# Minibinder substitutions against an HxlR family regulator

The target is an HxlR family transcriptional regulator from Actinomycetes.

Target sequence: MHSPPTRNDEDRVRLSAVLEFVGRRWIGAILLGLGHGPTRFGEIQRQAPGLSARMLTVRLRELEAAGLVERAVEPTMPVTVRYRLTQQGEDLLRSLQGLADYGRRWGLPAG

Starting minibinder: MSRERVEEVHEAVEAAREGDTDAFRDAAEAVKELAEEARREGHDEFAERARDAEQIGRAEENVFAYDYLDDIIADLLELVEREEEQ

In silico complex, binder last:
């Protein structure tokens, strides 16, 4: 046993936590949909067929609590709420896009 | 359906943010009823919006649920504006 295991052990724990979170249904689809900029609630829902209004509120709350998504309120009449990625959310999306590229390169099922 | 009615419901939704769960449920029901009215007037896309409002009224009260109600109201105001330009 020649190497200290501390860094690898920490990275394994962090990676497991990230994979568990992004593996929750709809999380990836919502993040991908927000990659195009601030998005209204209904637009997010339309980008993820089968996502119910109730489930979207649950997932947005989880994403906001994780620091990945934030509300952007526009001073329209009535006020318009859009959801956008935080800097942390954009960083996570870039990593997920790398995994999607891996899937495309190796022919993983798309559906 | 009139602009005044949609604006009245919007004001009730915003007031409900400061209220209790009963106020939230009443606000969601009012939005559902507006969407149903739009559907009955020939705007079939609002059938889904009415179901959405119903689902939200049964869900946990939180800021995201209110955001959803406001999103539906914005669609209704857009409809009213289009019809006023005729």
């Amino acid at each position: 046993m020649h190497s200290p295991p501390t860094r690898n052990d920490e990275d394994r724990v962090r990676l497991s936590a990230v994979l568990e979170f992004v593996g929750r249904r709809w999380i990836g689809a919502i993040l991908l949909g927000l990659g195009h900029g601030p998005t209204r609630f209904g637009e997010i829902q339309r980008q993820a067929p089968g996502l119910s209004a109730r489930m979207l509120t649950v997932r947005l709350r989880e994403l906001e609590a994780a620091g990945l998504v934030e509300r952007a309120v526009e001073p329209t009449m009535p006020v318009t709420v859009r959801y956008r990625l935080t800097q942390q959310g954009e960083d996570l999306l870039r990593s997920l896009q790398g995994l999607a590229d891996y899937g495309r390169r190796w022919g993983l099922p798309a559906g | 359906m009139s602009r005044e009615r949609v604006e009245e419901v919007h004001e009730a939704v915003e007031a409900a943010r400061e209220g209790d769960t009963d106020a939230f449920r009443d606000a969601a029901e009012a939005v559902k009823e507006l969407a149903e009215e739009a559907r009955r007037e020939g705007h079939d896309e609002f059938a889904e919006r009415a179901r959405d409002a119903e689902q939200i009224g049964r869900a946990e009260e939180n800021v995201f649920a209110y955001d959803y109600l406001d999103d539906i109201i914005a669609d209704l105001l857009e409809l009213v504006e289009r019809e006023e330009e005729q």

Nothing here is measured in a lab: every structure and every effect on binding is a computational prediction.

## Round 1: D67M

After D67M, the binder is predicted to bind far more loosely. In the starting design, D67 on the binder's helix 4 forms a salt bridge with target R71, hydrogen-bonds to target Y83, and rests against that tyrosine and V81. Methionine offers neither the charge nor a comparable hydrogen bond, which may explain why the variant cannot be placed reliably on the target. The starting design remains the baseline.

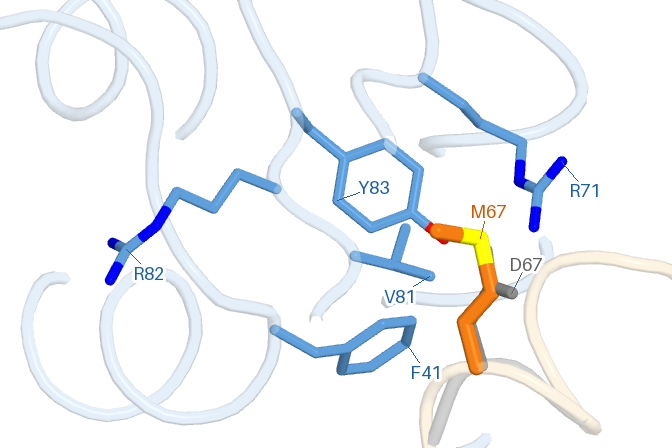
D67M laid onto the earlier design's pose, with the old side chain in gray, the new one in orange, and target F41, R71, V81 and Y83 in blue. These views use one predicted model apiece and draw its polar contacts as dashes; the discussion ignores those that don't recur across predictions.

## Round 2: I56L

Predicted affinity following I56L turns out higher. I56, on the binder's helix 3, touches target A53, whereas leucine reaches target F41 and R54. Leucine branches farther from the backbone and generally suits helices better, so it may fit this surface more comfortably.

Other contacts shift too. Binder F64 picks up target F41, and binder E61 gains contact with target T57 and a salt bridge to target R61. Binder D71 loses its contact with F41 and its hydrogen bond to the target's G42 backbone. I56L joins the baseline.

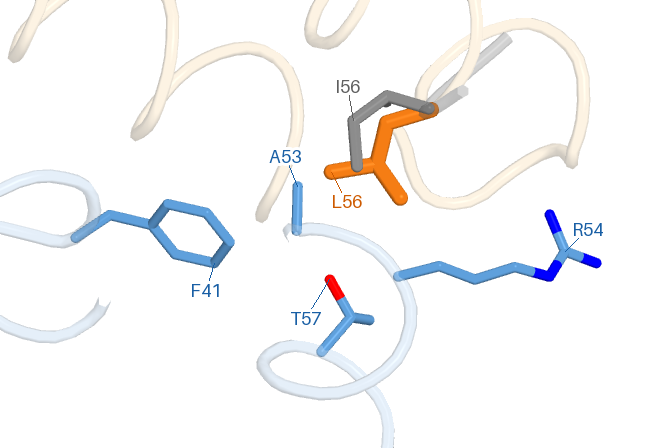
I56L beside target F41, A53, R54 and T57.

## Round 3: R17N

R17N appears highly detrimental to predicted binding. R17, on the binder's helix 1, sits near target R71, so a neutral residue would seem to relieve a repulsion between positive charges. Yet the asparagine variant has no dependable modelled placement. The contacts do not explain this, and R17 stays.

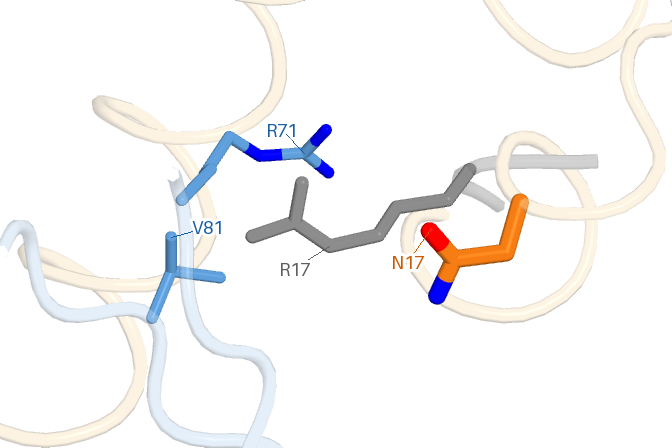
R17N with target R71 and V81.

## Round 4: F64P

In the model, the F64P variant engages the target much less strongly than the baseline does. F64, on the binder's helix 4, lies against a largely nonpolar patch of target F41, T57, L60 and Y83. With proline, how the binder sits becomes uncertain. Proline removes the aromatic ring and lacks the backbone NH used in helical hydrogen bonding, so both packing and helix geometry may suffer. F64 is retained.

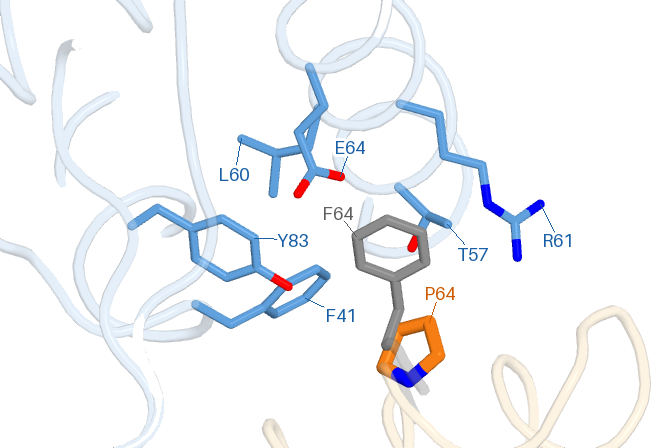
F64P among target F41, T57, L60, R61, E64 and Y83.

## Round 5: D67W

Benchmarked against the baseline, the D67W variant ranks far lower for predicted binding. Tryptophan puts a bulky, uncharged ring where binder D67 pairs with target R71 and hydrogen-bonds to target Y83. No trustworthy arrangement of the complex emerges. As with methionine, extra nonpolar surface seems a poor exchange for these polar interactions, and the substitution is dropped.

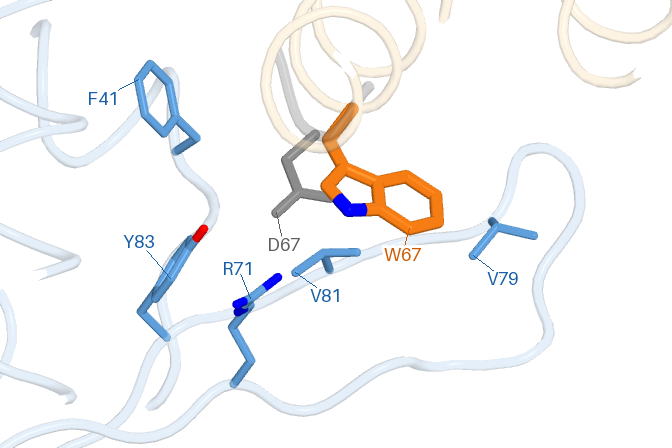
D67W with target F41, R71, V79, V81 and Y83.

## Round 6: D67Y

D67Y is predicted to weaken binding to the target sharply. Tyrosine can hydrogen-bond, but its hydroxyl lies much farther from the backbone than aspartate's carboxylate and cannot replace the salt bridge to target R71. The binder's placement is again unresolved. Methionine, tryptophan and tyrosine are all larger and uncharged, so lost charge, crowding or both could be responsible. The baseline keeps D67.

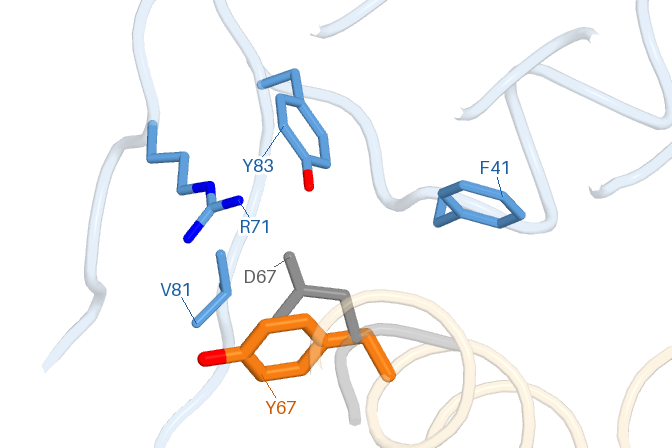
D67Y with target F41, R71, V81 and Y83.

## Round 7: D71E

After D71E, the binder is expected to bind more tightly. In the baseline, D71 on the binder's helix 4 touches target R40 and G42 and forms salt bridges with target R40 and R46. Glutamate keeps the R40 contact and the R46 bridge, gives up the R40 bridge, and hydrogen-bonds to the backbone of target F41 and G42. These residues begin a helix, where exposed NH groups welcome a carboxylate, and the extra methylene plausibly supplies the reach.

Elsewhere, binder H10 gains contact with target M77 but loses a hydrogen bond to the target's V79 backbone, and binder I73 meets target P78. Binder A74 parts from R40, binder D75 loses its bridge to R46, and binder R49 comes near the like-charged R40. D71E is carried forward alongside I56L.

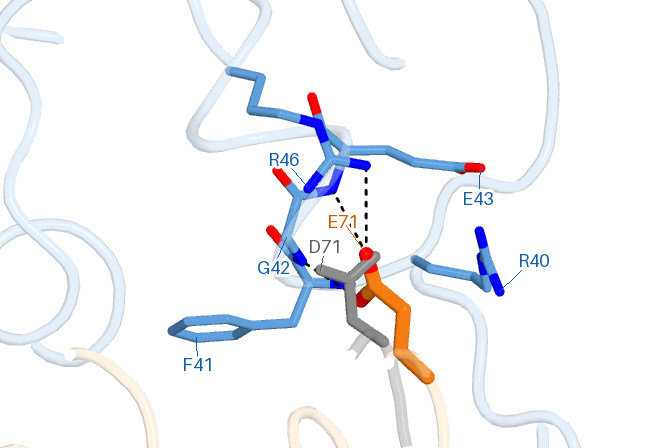
D71E with target R40, F41, G42, E43 and R46.

## Round 8: D52L

Predicted affinity following D52L turns out much lower. D52, on the binder's helix 3, only grazes target Q45, and leucine does no more. Binder E71, however, loses its hydrogen bond to the target's F41 backbone. The leucine may disturb the local fit while finding no nonpolar partner, though these small changes hardly account for so large a drop. D52 stays.

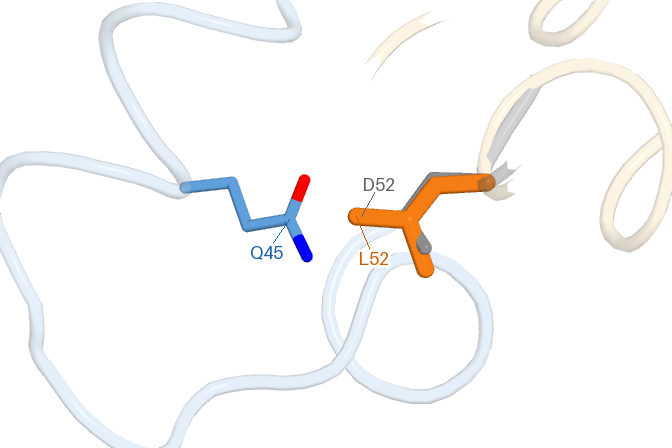
D52L near target Q45.

## Round 9: R17N

R17N, now on the I56L/D71E baseline, appears strongly detrimental to predicted binding. This time the complex can be interpreted: the positive charge near target R71 is gone, N17 has no consistent partner on the target, and binder E71 gains a salt bridge to target R40. Neither change suggests a loss, so the cause remains unclear. The baseline is unchanged.

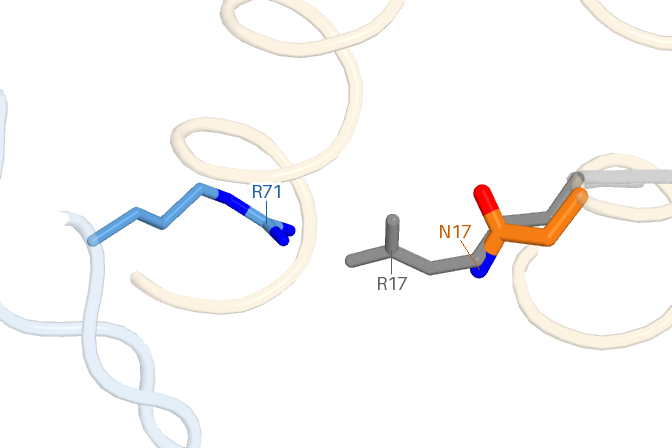
R17N near target R71.

## Round 10: D75E

The D75E variant is modelled as engaging the target far less strongly than the baseline. D75, on the binder's helix 4, forms a salt bridge with target R40. Glutamate bridges to both R40 and R46, and binder R49 no longer sits close to R40. These changes look favorable and leave the result unexplained. The same lengthening that helps at binder position 71 hurts one helical turn away, so D75 is kept.

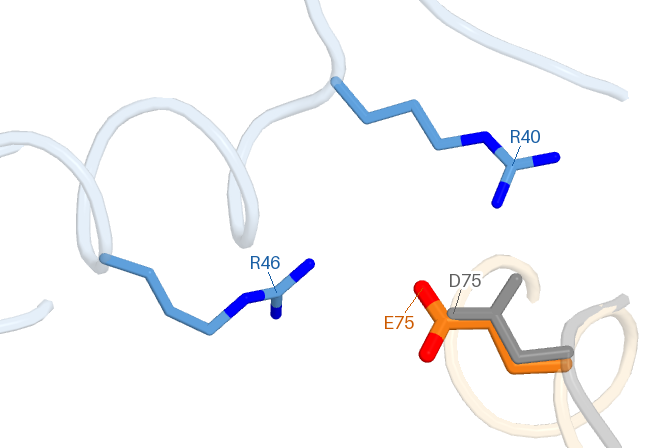
D75E with target R40 and R46.

## Round 11: H10D

Compared with the baseline, the H10D variant ranks lower for predicted binding. H10, on the binder's helix 1, lies against M77 and P78 in a target loop. Aspartate keeps only the P78 contact. A short, charged side chain probably covers this nonpolar pair less well than the histidine ring does. H10 remains.

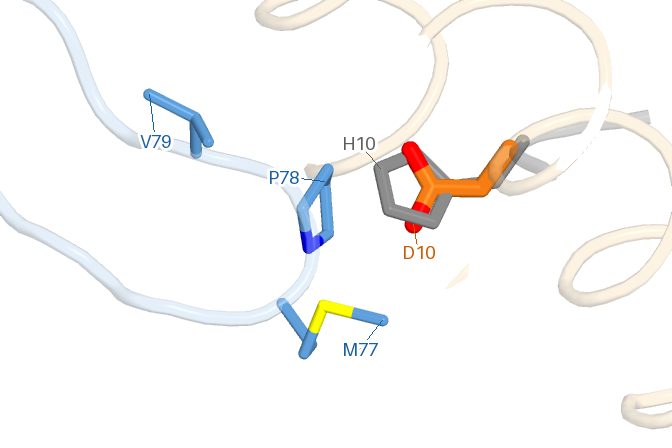
H10D beside target M77, P78 and V79.

## Round 12: Y68K

Y68K is expected to weaken binding to the target greatly. Y68, on the binder's helix 4, rests on target F41 and G42 and hydrogen-bonds to target Q45. The lysine variant yields no credible binding geometry. It loses the flat aromatic surface and adds positive charge in the region of target R40 and R46, either of which could contribute. The baseline retains Y68.

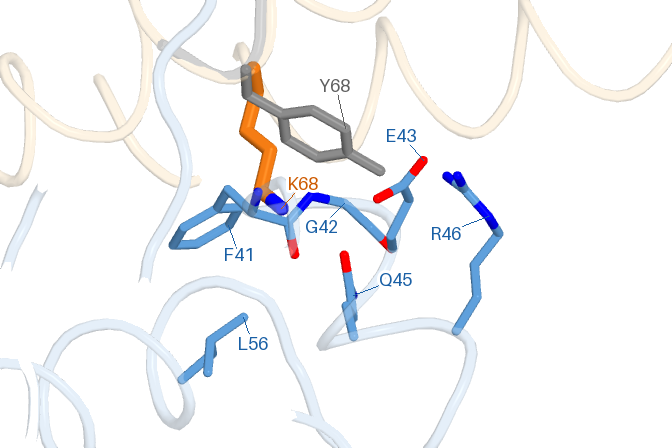
Y68K laid onto the earlier design's pose, with target F41, G42, E43, Q45 and R46.

## Round 13: F24Q

After F24Q, the binder is predicted to bind more tightly. Position 24 is on the binder's helix 2, and neither phenylalanine nor glutamine makes lasting contact with the target. Binder D67 gains packing against target Y83, while binder Y68 loses its hydrogen bond to target Q45. The effect is presumably indirect, perhaps a small adjustment among the binder's helices, but the contacts do not settle it. F24Q joins I56L and D71E in the baseline.

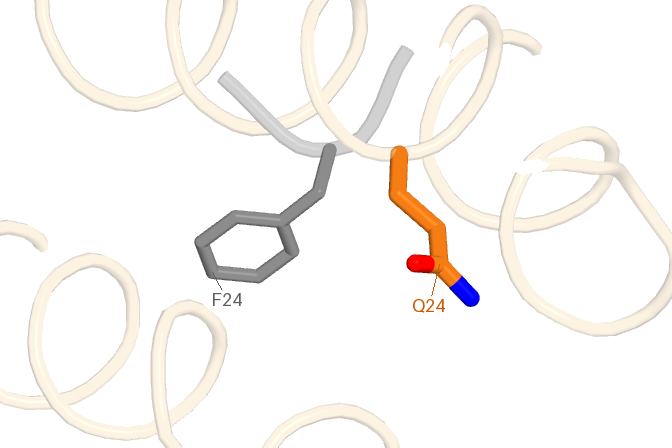
F24Q, with no target residue close enough to be drawn.

## Round 14: D70S

Predicted affinity following D70S turns out far lower. D70, on the binder's helix 4, sits against target P78, while the smaller serine only brushes P78 and V79. The aspartate has no salt bridge to the target, so the loss may reflect a looser fit against the loop or a role for its charge within the binder. D70 stays.

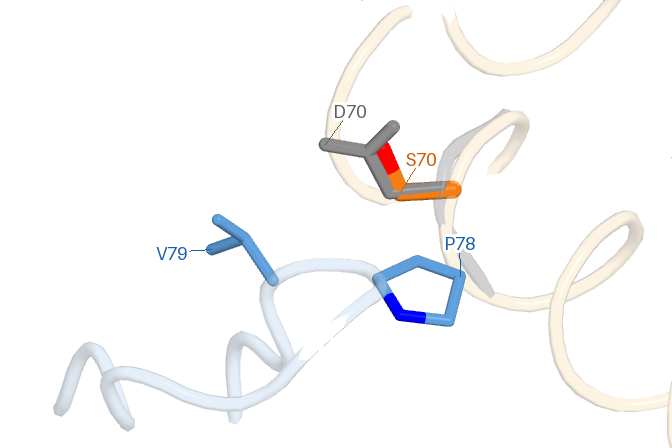
D70S beside target P78 and V79.

## Round 15: R17Y

R17Y appears very detrimental to predicted binding. Like asparagine, tyrosine removes the charge near target R71 and finds no stable partner on the target. Binder D52, L56 and V63 gain contacts with target A53, T57 and R71, respectively, while binder F64 loses target R61 and binder D70 loses target P78.

Both a small and a large neutral residue fare poorly here. The arginine may help organize the binder's own surface, but that is an inference the target contacts cannot confirm. R17 is retained.

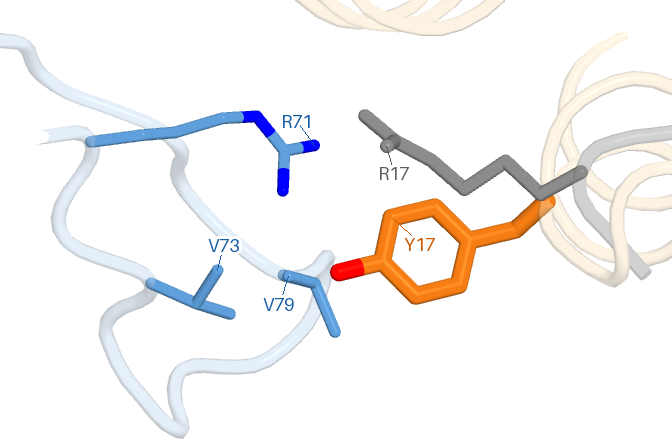
R17Y, with the old binder laid onto the new pose, near target R71, V73 and V79.

## Round 16: F64P

On the F24Q/I56L/D71E background, the F64P variant is predicted to engage the target much less strongly than the baseline. Proline still touches target F41, T57, L60 and R61, but does not reach target E64 and Y83 as phenylalanine does. Binder Y68 also loses target G42, while binder V63 gains target R71. This fits the reading from round 4: proline probably underfills the site and may distort helix 4. F64 stays.

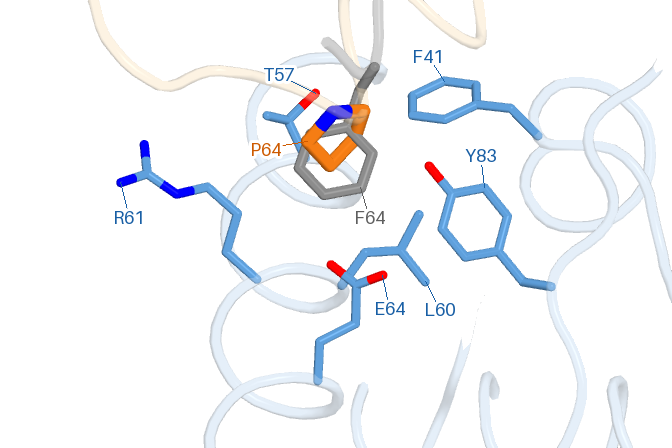
F64P among target F41, T57, L60, R61, E64 and Y83.

## Final design: F24Q/I56L/D71E

The best design overall carries F24Q/I56L/D71E. Its predicted binding is far better than that of the starting design, and its interface is modelled with confidence.

Final sequence: MSRERVEEVHEAVEAAREGDTDAQRDAAEAVKELAEEARREGHDEFAERARDAEQLGRAEENVFAYDYLDEIIADLLELVEREEEQ

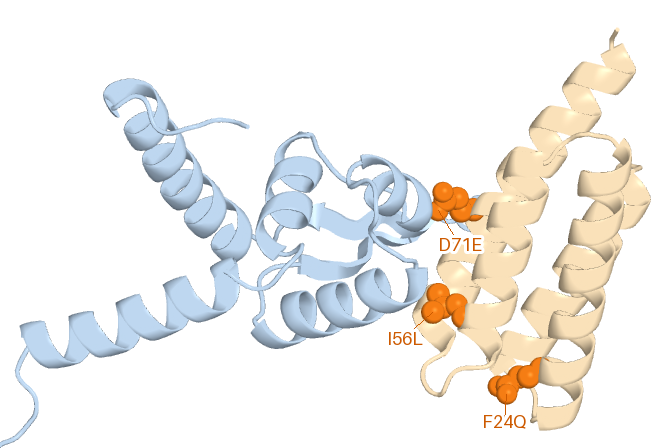
The final complex, with the target in pale blue, the binder in pale orange, and side chains that differ from the start as orange spheres.

## What this target wants from a binder

The predictions favor an interface carried mainly by the binder's helix 4, with aromatic and acidic side chains working together. Binder F64 covers the patch around target F41, T57, L60 and Y83, and binder Y68 lies over target F41 and G42. Leucine is preferred to isoleucine at binder position 56, beside target F41 and A53.

The favored acids are specific in length: aspartate at binder position 67 for target R71 and Y83, glutamate at 71 for the target's F41 and G42 backbone, and aspartate at 75 for target R40. Binder H10, D70, I73 and A74 enclose target P78, and the smaller replacements tried at 10 and 70 lower predicted binding. The models also prefer binder R17, D52 and Q24, for reasons their contacts leave open.

The predictions argue against proline at binder position 64, large uncharged residues at 67, and lysine at 68. They also caution against judging by charge pairs alone, since neutralizing binder R17 and gaining a salt bridge through D75E both come with much weaker predicted binding.